Side-chain changes in an antibody Fv modelled against a cupredoxin domain protein

The target is a cupredoxin domain-containing protein from Acidobacteriaceae. The site comprises strand residues and their adjoining loops, and mixes hydrophobic and charged side chains.

Target sequence: MRFIQSAVIAAALVVLNPMSRFAQQAQVKSTVPVITIHARRYEFSPANIILKQGQQVKLVFVSDDVTHSLAVAGLGLEVRIKKNHSSEVLLTPSKAGNFEGECSIYCGAGHDRMKLGIHVEK

Starting Fv: VH: EVQLVESGGGLVQPGGSLRLSCAASGFTFGEFSINWVRQAPGKGLEWVSYIIGDSGKTYYADSVKGRFTISRDNAKNSLYLQMNSLRAEDTAVYYCARPGEELPRIGALGHWGQGTLVTVSS VL: DIQLTQSPSSLSASVGDRVTITCQASQDIGNYLNWYQQKPGKAPKLLIYDATKLLTGVPSRFSGSGSGTDFTFTISSLQPEDIATYYCQQIDSSGLITFGGGTKVEIK

Predicted structure:
Amino acid sequence: MRFIQSAVIAAALVVLNPMSRFAQQAQVKSTVPVITIHARRYEFSPANIILKQGQQVKLVFVSDDVTHSLAVAGLGLEVRIKKNHSSEVLLTPSKAGNFEGECSIYCGAGHDRMKLGIHVEK
Amino acid sequence: EVQLVESGGGLVQPGGSLRLSCAASGFTFGEFSINWVRQAPGKGLEWVSYIIGDSGKTYYADSVKGRFTISRDNAKNSLYLQMNSLRAEDTAVYYCARPGEELPRIGALGHWGQGTLVTVSS
Amino acid sequence: DIQLTQSPSSLSASVGDRVTITCQASQDIGNYLNWYQQKPGKAPKLLIYDATKLLTGVPSRFSGSGSGTDFTFTISSLQPEDIATYYCQQIDSSGLITFGGGTKVEIK
Repeated sequence: MRFIQSAVIAAALVVLNPMSRFAQQAQVKSTVPVITIHARRYEFSPANIILKQGQQVKLVFVSDDVTHSLAVAGLGLEVRIKKNHSSEVLLTPSKAGNFEGECSIYCGAGHDRMKLGIHVEK
Repeated sequence: EVQLVESGGGLVQPGGSLRLSCAASGFTFGEFSINWVRQAPGKGLEWVSYIIGDSGKTYYADSVKGRFTISRDNAKNSLYLQMNSLRAEDTAVYYCARPGEELPRIGALGHWGQGTLVTVSS
Repeated sequence: DIQLTQSPSSLSASVGDRVTITCQASQDIGNYLNWYQQKPGKAPKLLIYDATKLLTGVPSRFSGSGSGTDFTFTISSLQPEDIATYYCQQIDSSGLITFGGGTKVEIK
């Protein structure tokens, strides 16, 4: 009789554990999506990214060679991408459409060809 | 501390030319877009132009396109506005302005100079 | 070009009153709308960016709301030092900037 009462108490505690797992899953799912963008002479990689209107994203910019920068005037974004450093930007795009980013620091002869396409879906 | 000091204002006749300067200090100049914003006496604010990064793209209000040229010399921490074919309606206080620090963003102007007066009068 | 229409062009209110200023954009600008305060003889001061976000050091009586085309700036309890002209300002998808016409706020 004593083991049956202990088993019932243990079963009640086990039932409470599923609620703890739901809380853990909810915490994990709240992580902000991350997109890493590499800059090198004379390109961004990936050269095109897709974002969702109203969804926060962390953009991580990494230089593979020299100092670069990115300007996306339509999204009000201007970021220096220093050699041997990463630069992080939290962005919640509120306008849907297509935006062109370009390198905003002279980095060599192909500088004017360094473009990043940003498509923001509704 | 971020400082922006405008100079080069004065009295000029219609059809004349004038070059404004903005001396910057207290930040890495090449990392930020820099703006000219003007205000006619007793009137509201009017954006004139900005230039992105070290040798980045230029943007102009329609009212000044073809007459004004924005440029920067990052080695001298200086922004310039060459104003040609001046008109009476160009009479204004001209401000130099820069984005704030909390997110590098073009157009959210957190730092302003004290302005320089341009008077276009015969 | 995107036009910003501020209403009213001027207002007069008593200390402690709630003050509301509207800004209407001619096209959808998302939340890319900023609010500035300009006191007489001074350069403008940025108060609110991205429609709702207060800069560090801006008093909590100031707030912004709205998205798309209709935006509101509110002073929850007007103070004597809030006498100024207030401007909304946007950046469009092409990177062009415009300001609203301004709203002059006075104390009765």

Numbering is sequential along each chain. Binder residues are marked heavy or light, and all others belong to the target. Every structure and outcome is a computational prediction, untested by experiment. Each variant is compared with the baseline, the best design up to that point.

(1) Heavy arginine 105 to proline alters a CDR-H3 residue that only grazes Gly76. The variant ranks far lower and cannot be placed reliably on the target. So faint a contact hardly explains this, but a second proline directly after heavy Pro104 may distort the loop.

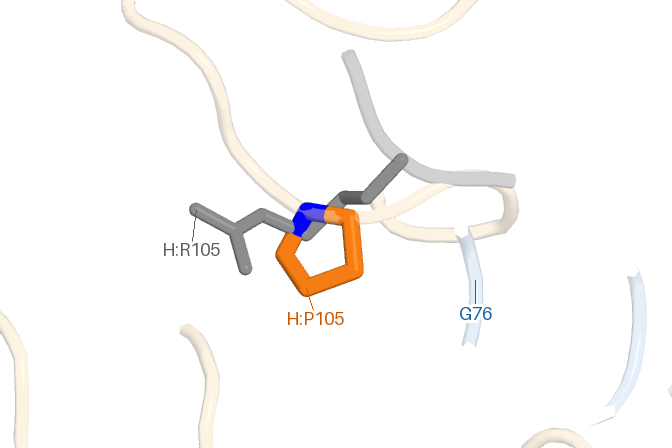
Heavy arginine 105 to proline beside target Gly76, with the old side chain gray, the new one orange and the target blue. These views use one predicted model apiece and draw its polar contacts as dashes; the text counts only contacts that most of the models share.

(2) In CDR-L3, light glycine 95 to phenylalanine adds a ring where the chain just brushes Ala73 and Gly74. This variant ranks higher and becomes the baseline. The ring rests against both residues, whose small size probably leaves room for it. The pose also shifts, bringing heavy Glu31 against Ile105, heavy Phe32 against Arg80 and heavy Asp54 against Tyr106. Hydrogen bonds from heavy Gly53 to Glu78 and light Asn31 to Ser94 are lost, as is packing of heavy Ile106 on Glu78, so the gain may reflect the whole rearrangement.

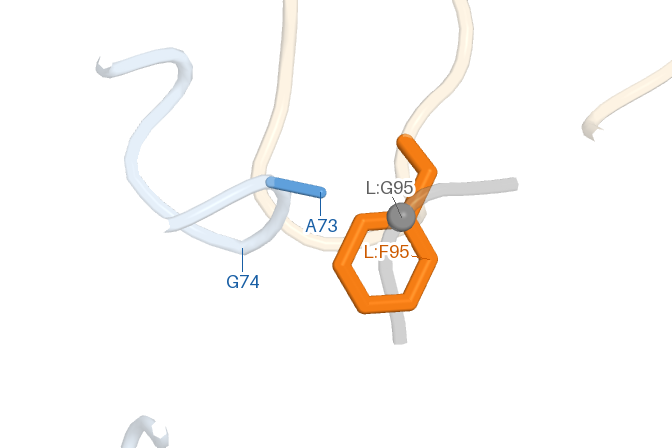
Light glycine 95 to phenylalanine, with target Ala73 and Gly74.

(3) Heavy aspartate 54 to tyrosine replaces a CDR-H2 residue that lies against Ile105 and Tyr106 and hydrogen-bonds to the backbones of Ser104 and Tyr106. The change is predicted to impair binding severely, and no dependable pose emerges. A bulky ring probably cannot fit where the short carboxylate meets this loop.

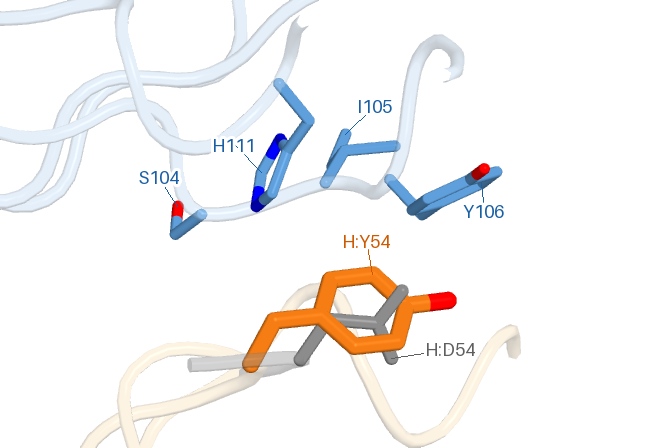
Heavy aspartate 54 to tyrosine near target Ser104, Ile105, Tyr106 and His111.

(4) Heavy glycine 30 to asparagine affects a CDR-H1 position in marginal contact with Ser104 and Ile105. The result is superior by the score and is carried forward. Asparagine's own contacts remain marginal, but heavy Glu31 gains a salt bridge to Lys82, and light Tyr32 settles against Thr92. The benefit seems indirect, perhaps through a less flexible loop.

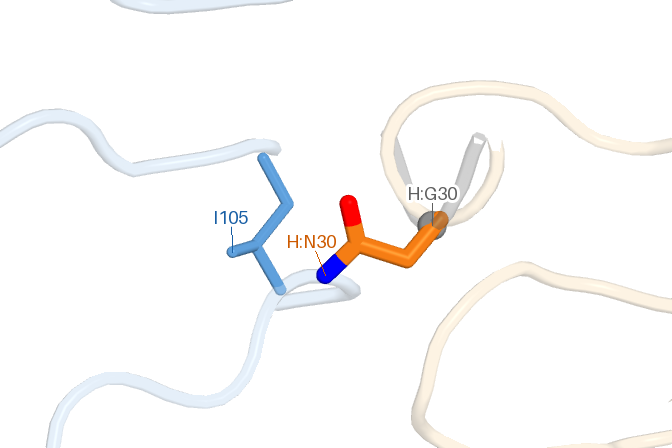
Heavy glycine 30 to asparagine beside target Ile105.

(5) Light isoleucine 29 to methionine exchanges a CDR-L1 residue that scarcely reaches Ser94. The variant ranks worse. Methionine reaches it no better, while light Tyr32 loses its packing and hydrogen bond with Thr92, and heavy Ser55 its bond to Glu102. The branched isoleucine may brace the loop that presents light Tyr32.

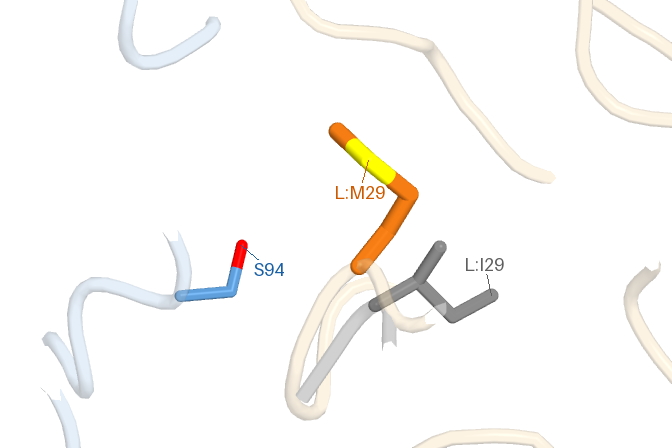
Light isoleucine 29 to methionine beside target Ser94.

(6) Heavy isoleucine 34 to methionine involves a CDR-H1 residue with no persistent target contact. The ranking is essentially unchanged, and the baseline stays. Methionine also remains clear of the target, and the domain appears to accept either hydrophobic side chain.

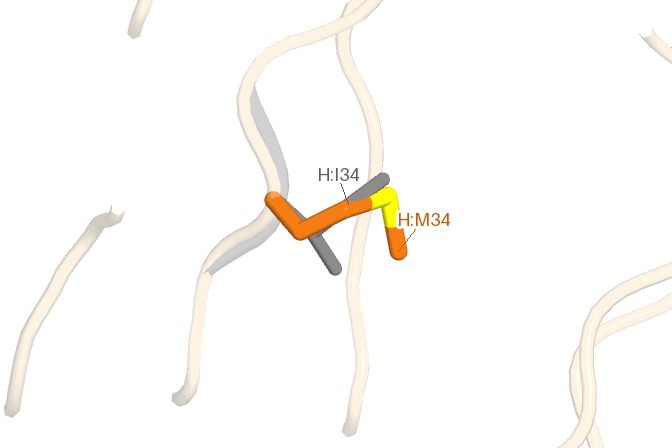
Heavy isoleucine 34 to methionine, with no target residue near enough to draw.

(7) Heavy glycine 110 to alanine adds a methyl group to a part of CDR-H3 that does not steadily engage the target. The two designs rank about equally, so glycine is kept. Alanine forms no lasting contact either, which probably explains the indifference.

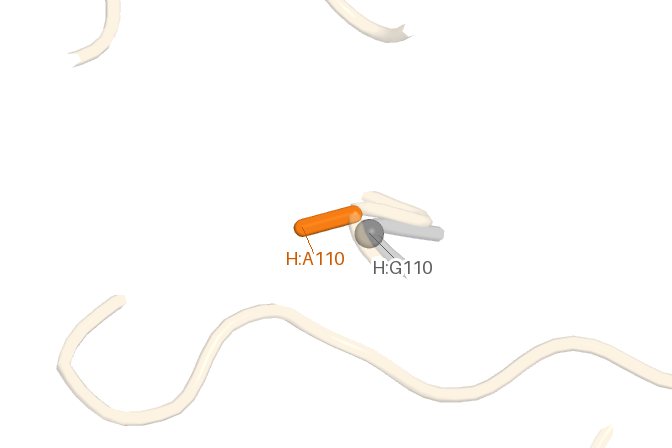
Heavy glycine 110 to alanine, with no target residue in close range.

(8) Heavy arginine 105 to serine shortens a side chain that, in the present baseline, lies along Leu77 and hydrogen-bonds to the Leu90 backbone. The variant is markedly inferior by the score. Serine merely skims Gly76 and Glu78, and new packing of light Ile91 against Gly76 does not compensate. Like proline, it may be too short to cover Leu77.

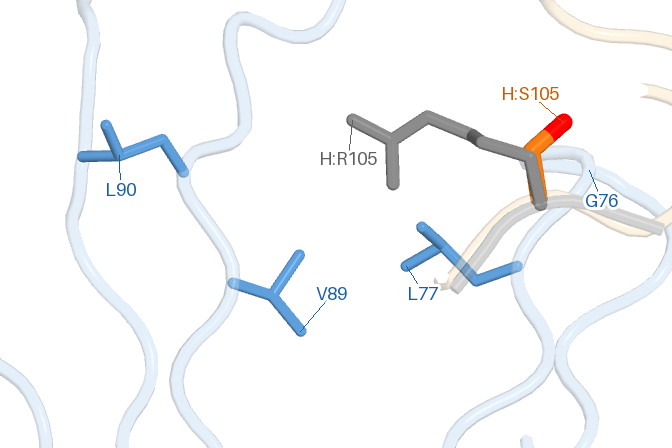
Heavy arginine 105 to serine among target Gly76, Leu77, Val89 and Leu90.

(9) Light tyrosine 32 to histidine alters a CDR-L1 ring that sits against Leu91 and Thr92 and hydrogen-bonds to the Thr92 backbone. The change is predicted to impair binding. Histidine keeps only faint contact with these residues and loses the bond, presumably because it lacks tyrosine's reach and hydroxyl.

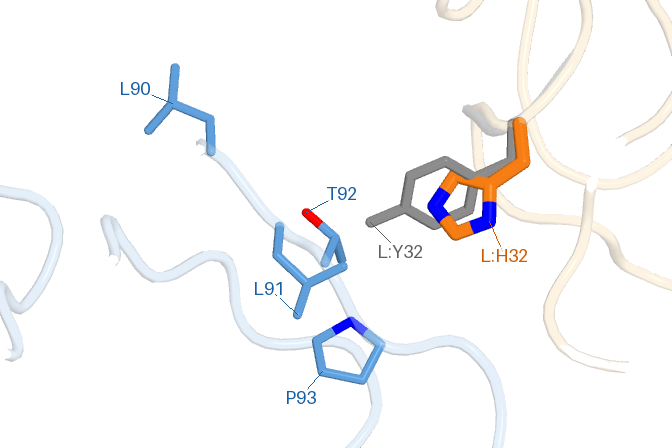
Light tyrosine 32 to histidine beside target Leu90, Leu91, Thr92 and Pro93.

(10) Heavy serine 55 to aspartate puts a charge on a CDR-H2 residue that hydrogen-bonds to Glu102. This design ranks lower. Aspartate bonds to His111 but lies close to Glu102 and Asp112, where repulsion is the likely cost. Heavy Lys57 also loses its packing against Glu102, and light Tyr32 against Thr92, although light Ser93 now meets Lys95.

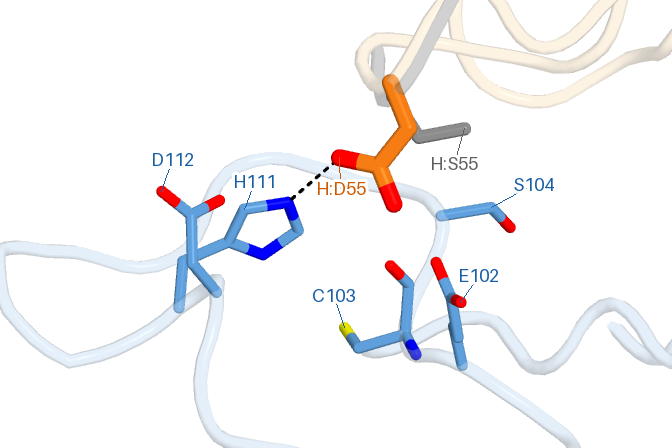
Heavy serine 55 to aspartate near target Glu102, His111 and Asp112.

(11) Heavy arginine 105 to tyrosine again replaces the side chain that covers Leu77 and bonds to the Leu90 backbone. The change is predicted to improve binding and enters the baseline. Tyrosine retains the Leu77 packing without the hydrogen bond. Taken with proline and serine, this suggests that the position needs a large side chain against the leucine, and that positive charge is dispensable.

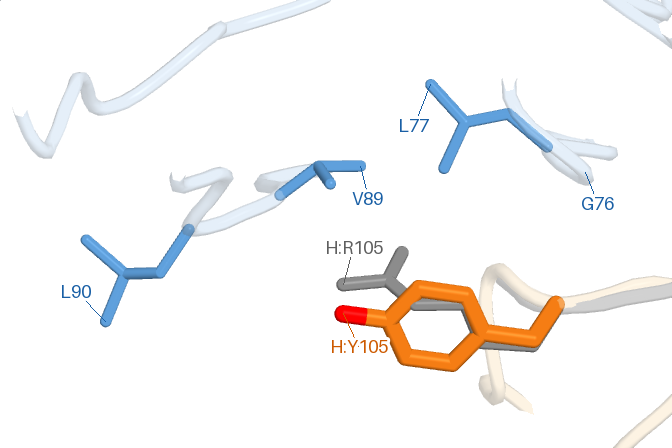
Heavy arginine 105 to tyrosine among target Gly76, Leu77, Val89 and Leu90.

(12) Heavy isoleucine 106 to leucine reshapes a CDR-H3 residue that contacts Gly76 and Leu77 and shares a backbone hydrogen bond with Gly76. It ranks worse than the baseline. Leucine preserves these interactions and also reaches Ala73 and Glu78, so the contacts do not explain the decline. Isoleucine's branching near the backbone may better suit an extended chain.

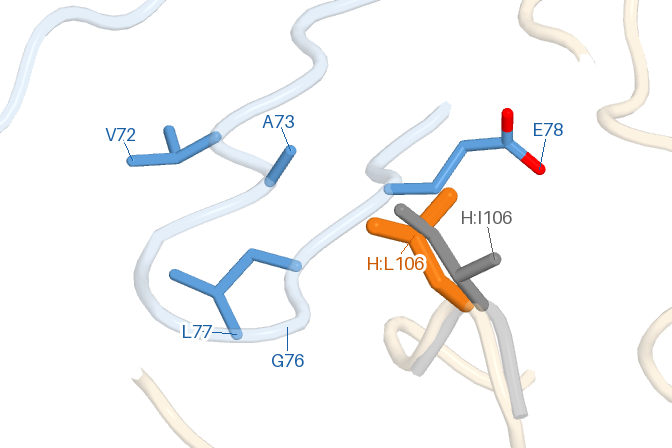
Heavy isoleucine 106 to leucine facing target Ala73, Gly76, Leu77 and Glu78.

(13) Light aspartate 92 to methionine removes a CDR-L3 carboxylate from a position hydrogen-bonded to Ser94. The ranking hardly moves, and aspartate is retained. Methionine brushes Gly74, Leu75, Gly76, Ser94 and Lys95. Either these loose contacts offset the lost bond, or the bond contributes little.

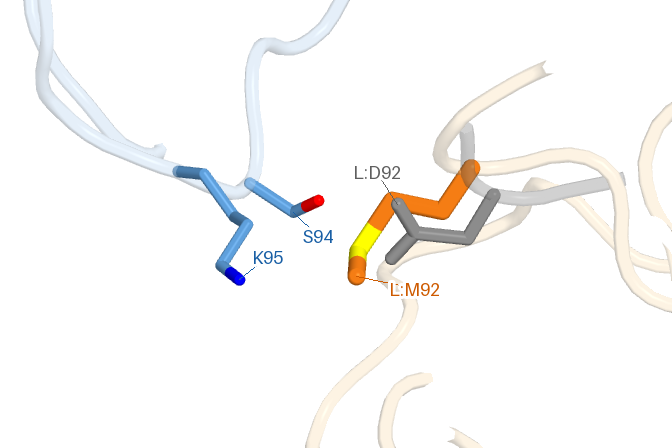
Light aspartate 92 to methionine beside target Ser94 and Lys95.

(14) Heavy leucine 103 to arginine changes a CDR-H3 residue whose backbone hydrogen-bonds to Arg80. The variant ranks much lower, and its placement is uncertain. Arginine could in principle keep a backbone bond, so its length, or its positive charge near Arg80, is the more plausible cause.

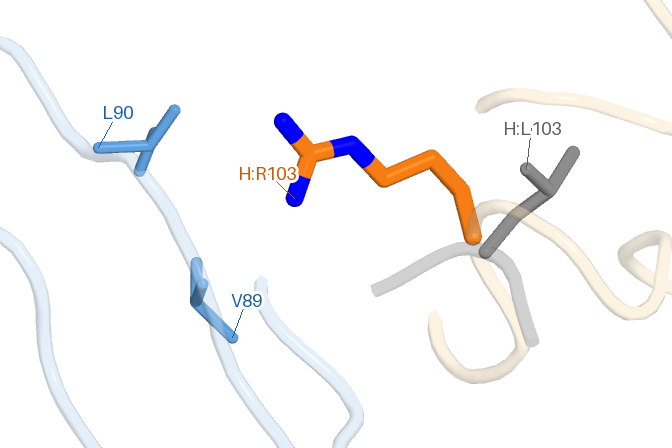
Heavy leucine 103 to arginine, laid onto the earlier design's pose, with target Val89 and Leu90.

(15) Heavy serine 33 to arginine enlarges a CDR-H1 residue that hydrogen-bonds to Glu78 through both backbone and side chain. The outcome is far inferior by the score, with no credible docked arrangement. Although its charge complements the glutamate, arginine probably cannot fit into so close an approach.

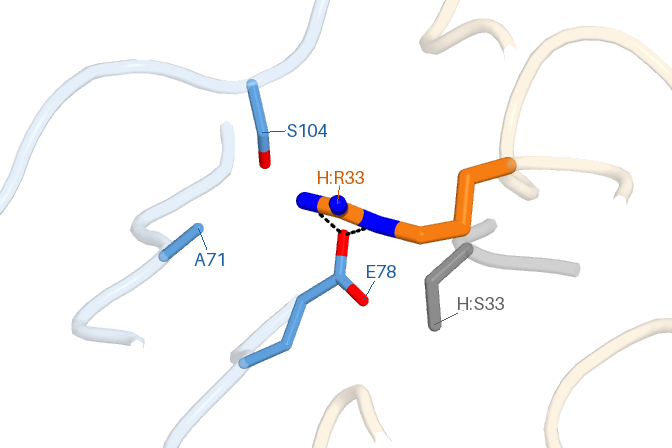
Heavy serine 33 to arginine near target Ala71, Glu78 and Ser104.

The best design overall is variant 11, which combines light Phe95, heavy Asn30 and heavy Tyr105. It ranks far higher than the starting Fv, and its interface is predicted with confidence.

Final Fv: VH: EVQLVESGGGLVQPGGSLRLSCAASGFTFNEFSINWVRQAPGKGLEWVSYIIGDSGKTYYADSVKGRFTISRDNAKNSLYLQMNSLRAEDTAVYYCARPGEELPYIGALGHWGQGTLVTVSS VL: DIQLTQSPSSLSASVGDRVTITCQASQDIGNYLNWYQQKPGKAPKLLIYDATKLLTGVPSRFSGSGSGTDFTFTISSLQPEDIATYYCQQIDSSFLITFGGGTKVEIK

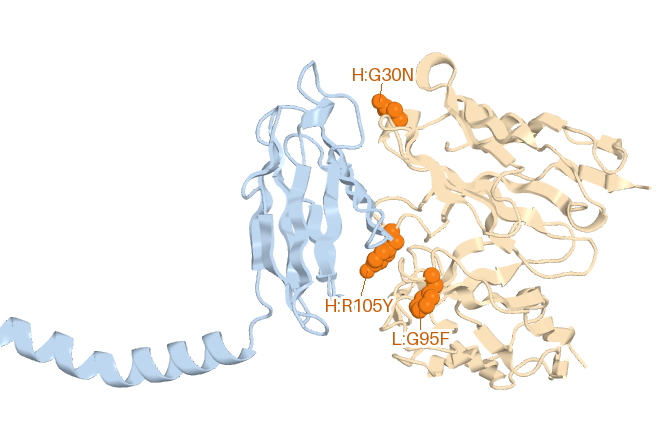
The final complex, with the target pale blue, the binder pale orange and side chains that differ from the start as orange spheres.

The predictions favor a binder whose CDR-H3 runs along the target from Gly76 to Arg80, held by backbone hydrogen bonds from heavy Leu103, Pro104 and Ile106. Heavy position 105 is best served by a large side chain against Leu77, with tyrosine ahead of arginine, and heavy 106 by isoleucine rather than leucine. Short polar residues suit the close approaches: heavy Ser33 at Glu78, heavy Asp54 at the Ser104 to Tyr106 loop, and the uncharged heavy Ser55 at Glu102. Salt bridges from heavy Glu31 to Lys82 and heavy Lys57 to Glu102 complete this side. On the light chain, tyrosine is preferred at 32, against Leu91 and Thr92. Light Phe95, light Ile29 and heavy Asn30 are also favored, perhaps partly indirectly, as none is among the main contacts of the final model.

The models argue against bulky residues at heavy 33 and 54, proline or serine at heavy 105, arginine at heavy 103, and negative charge beside Glu102 and Asp112.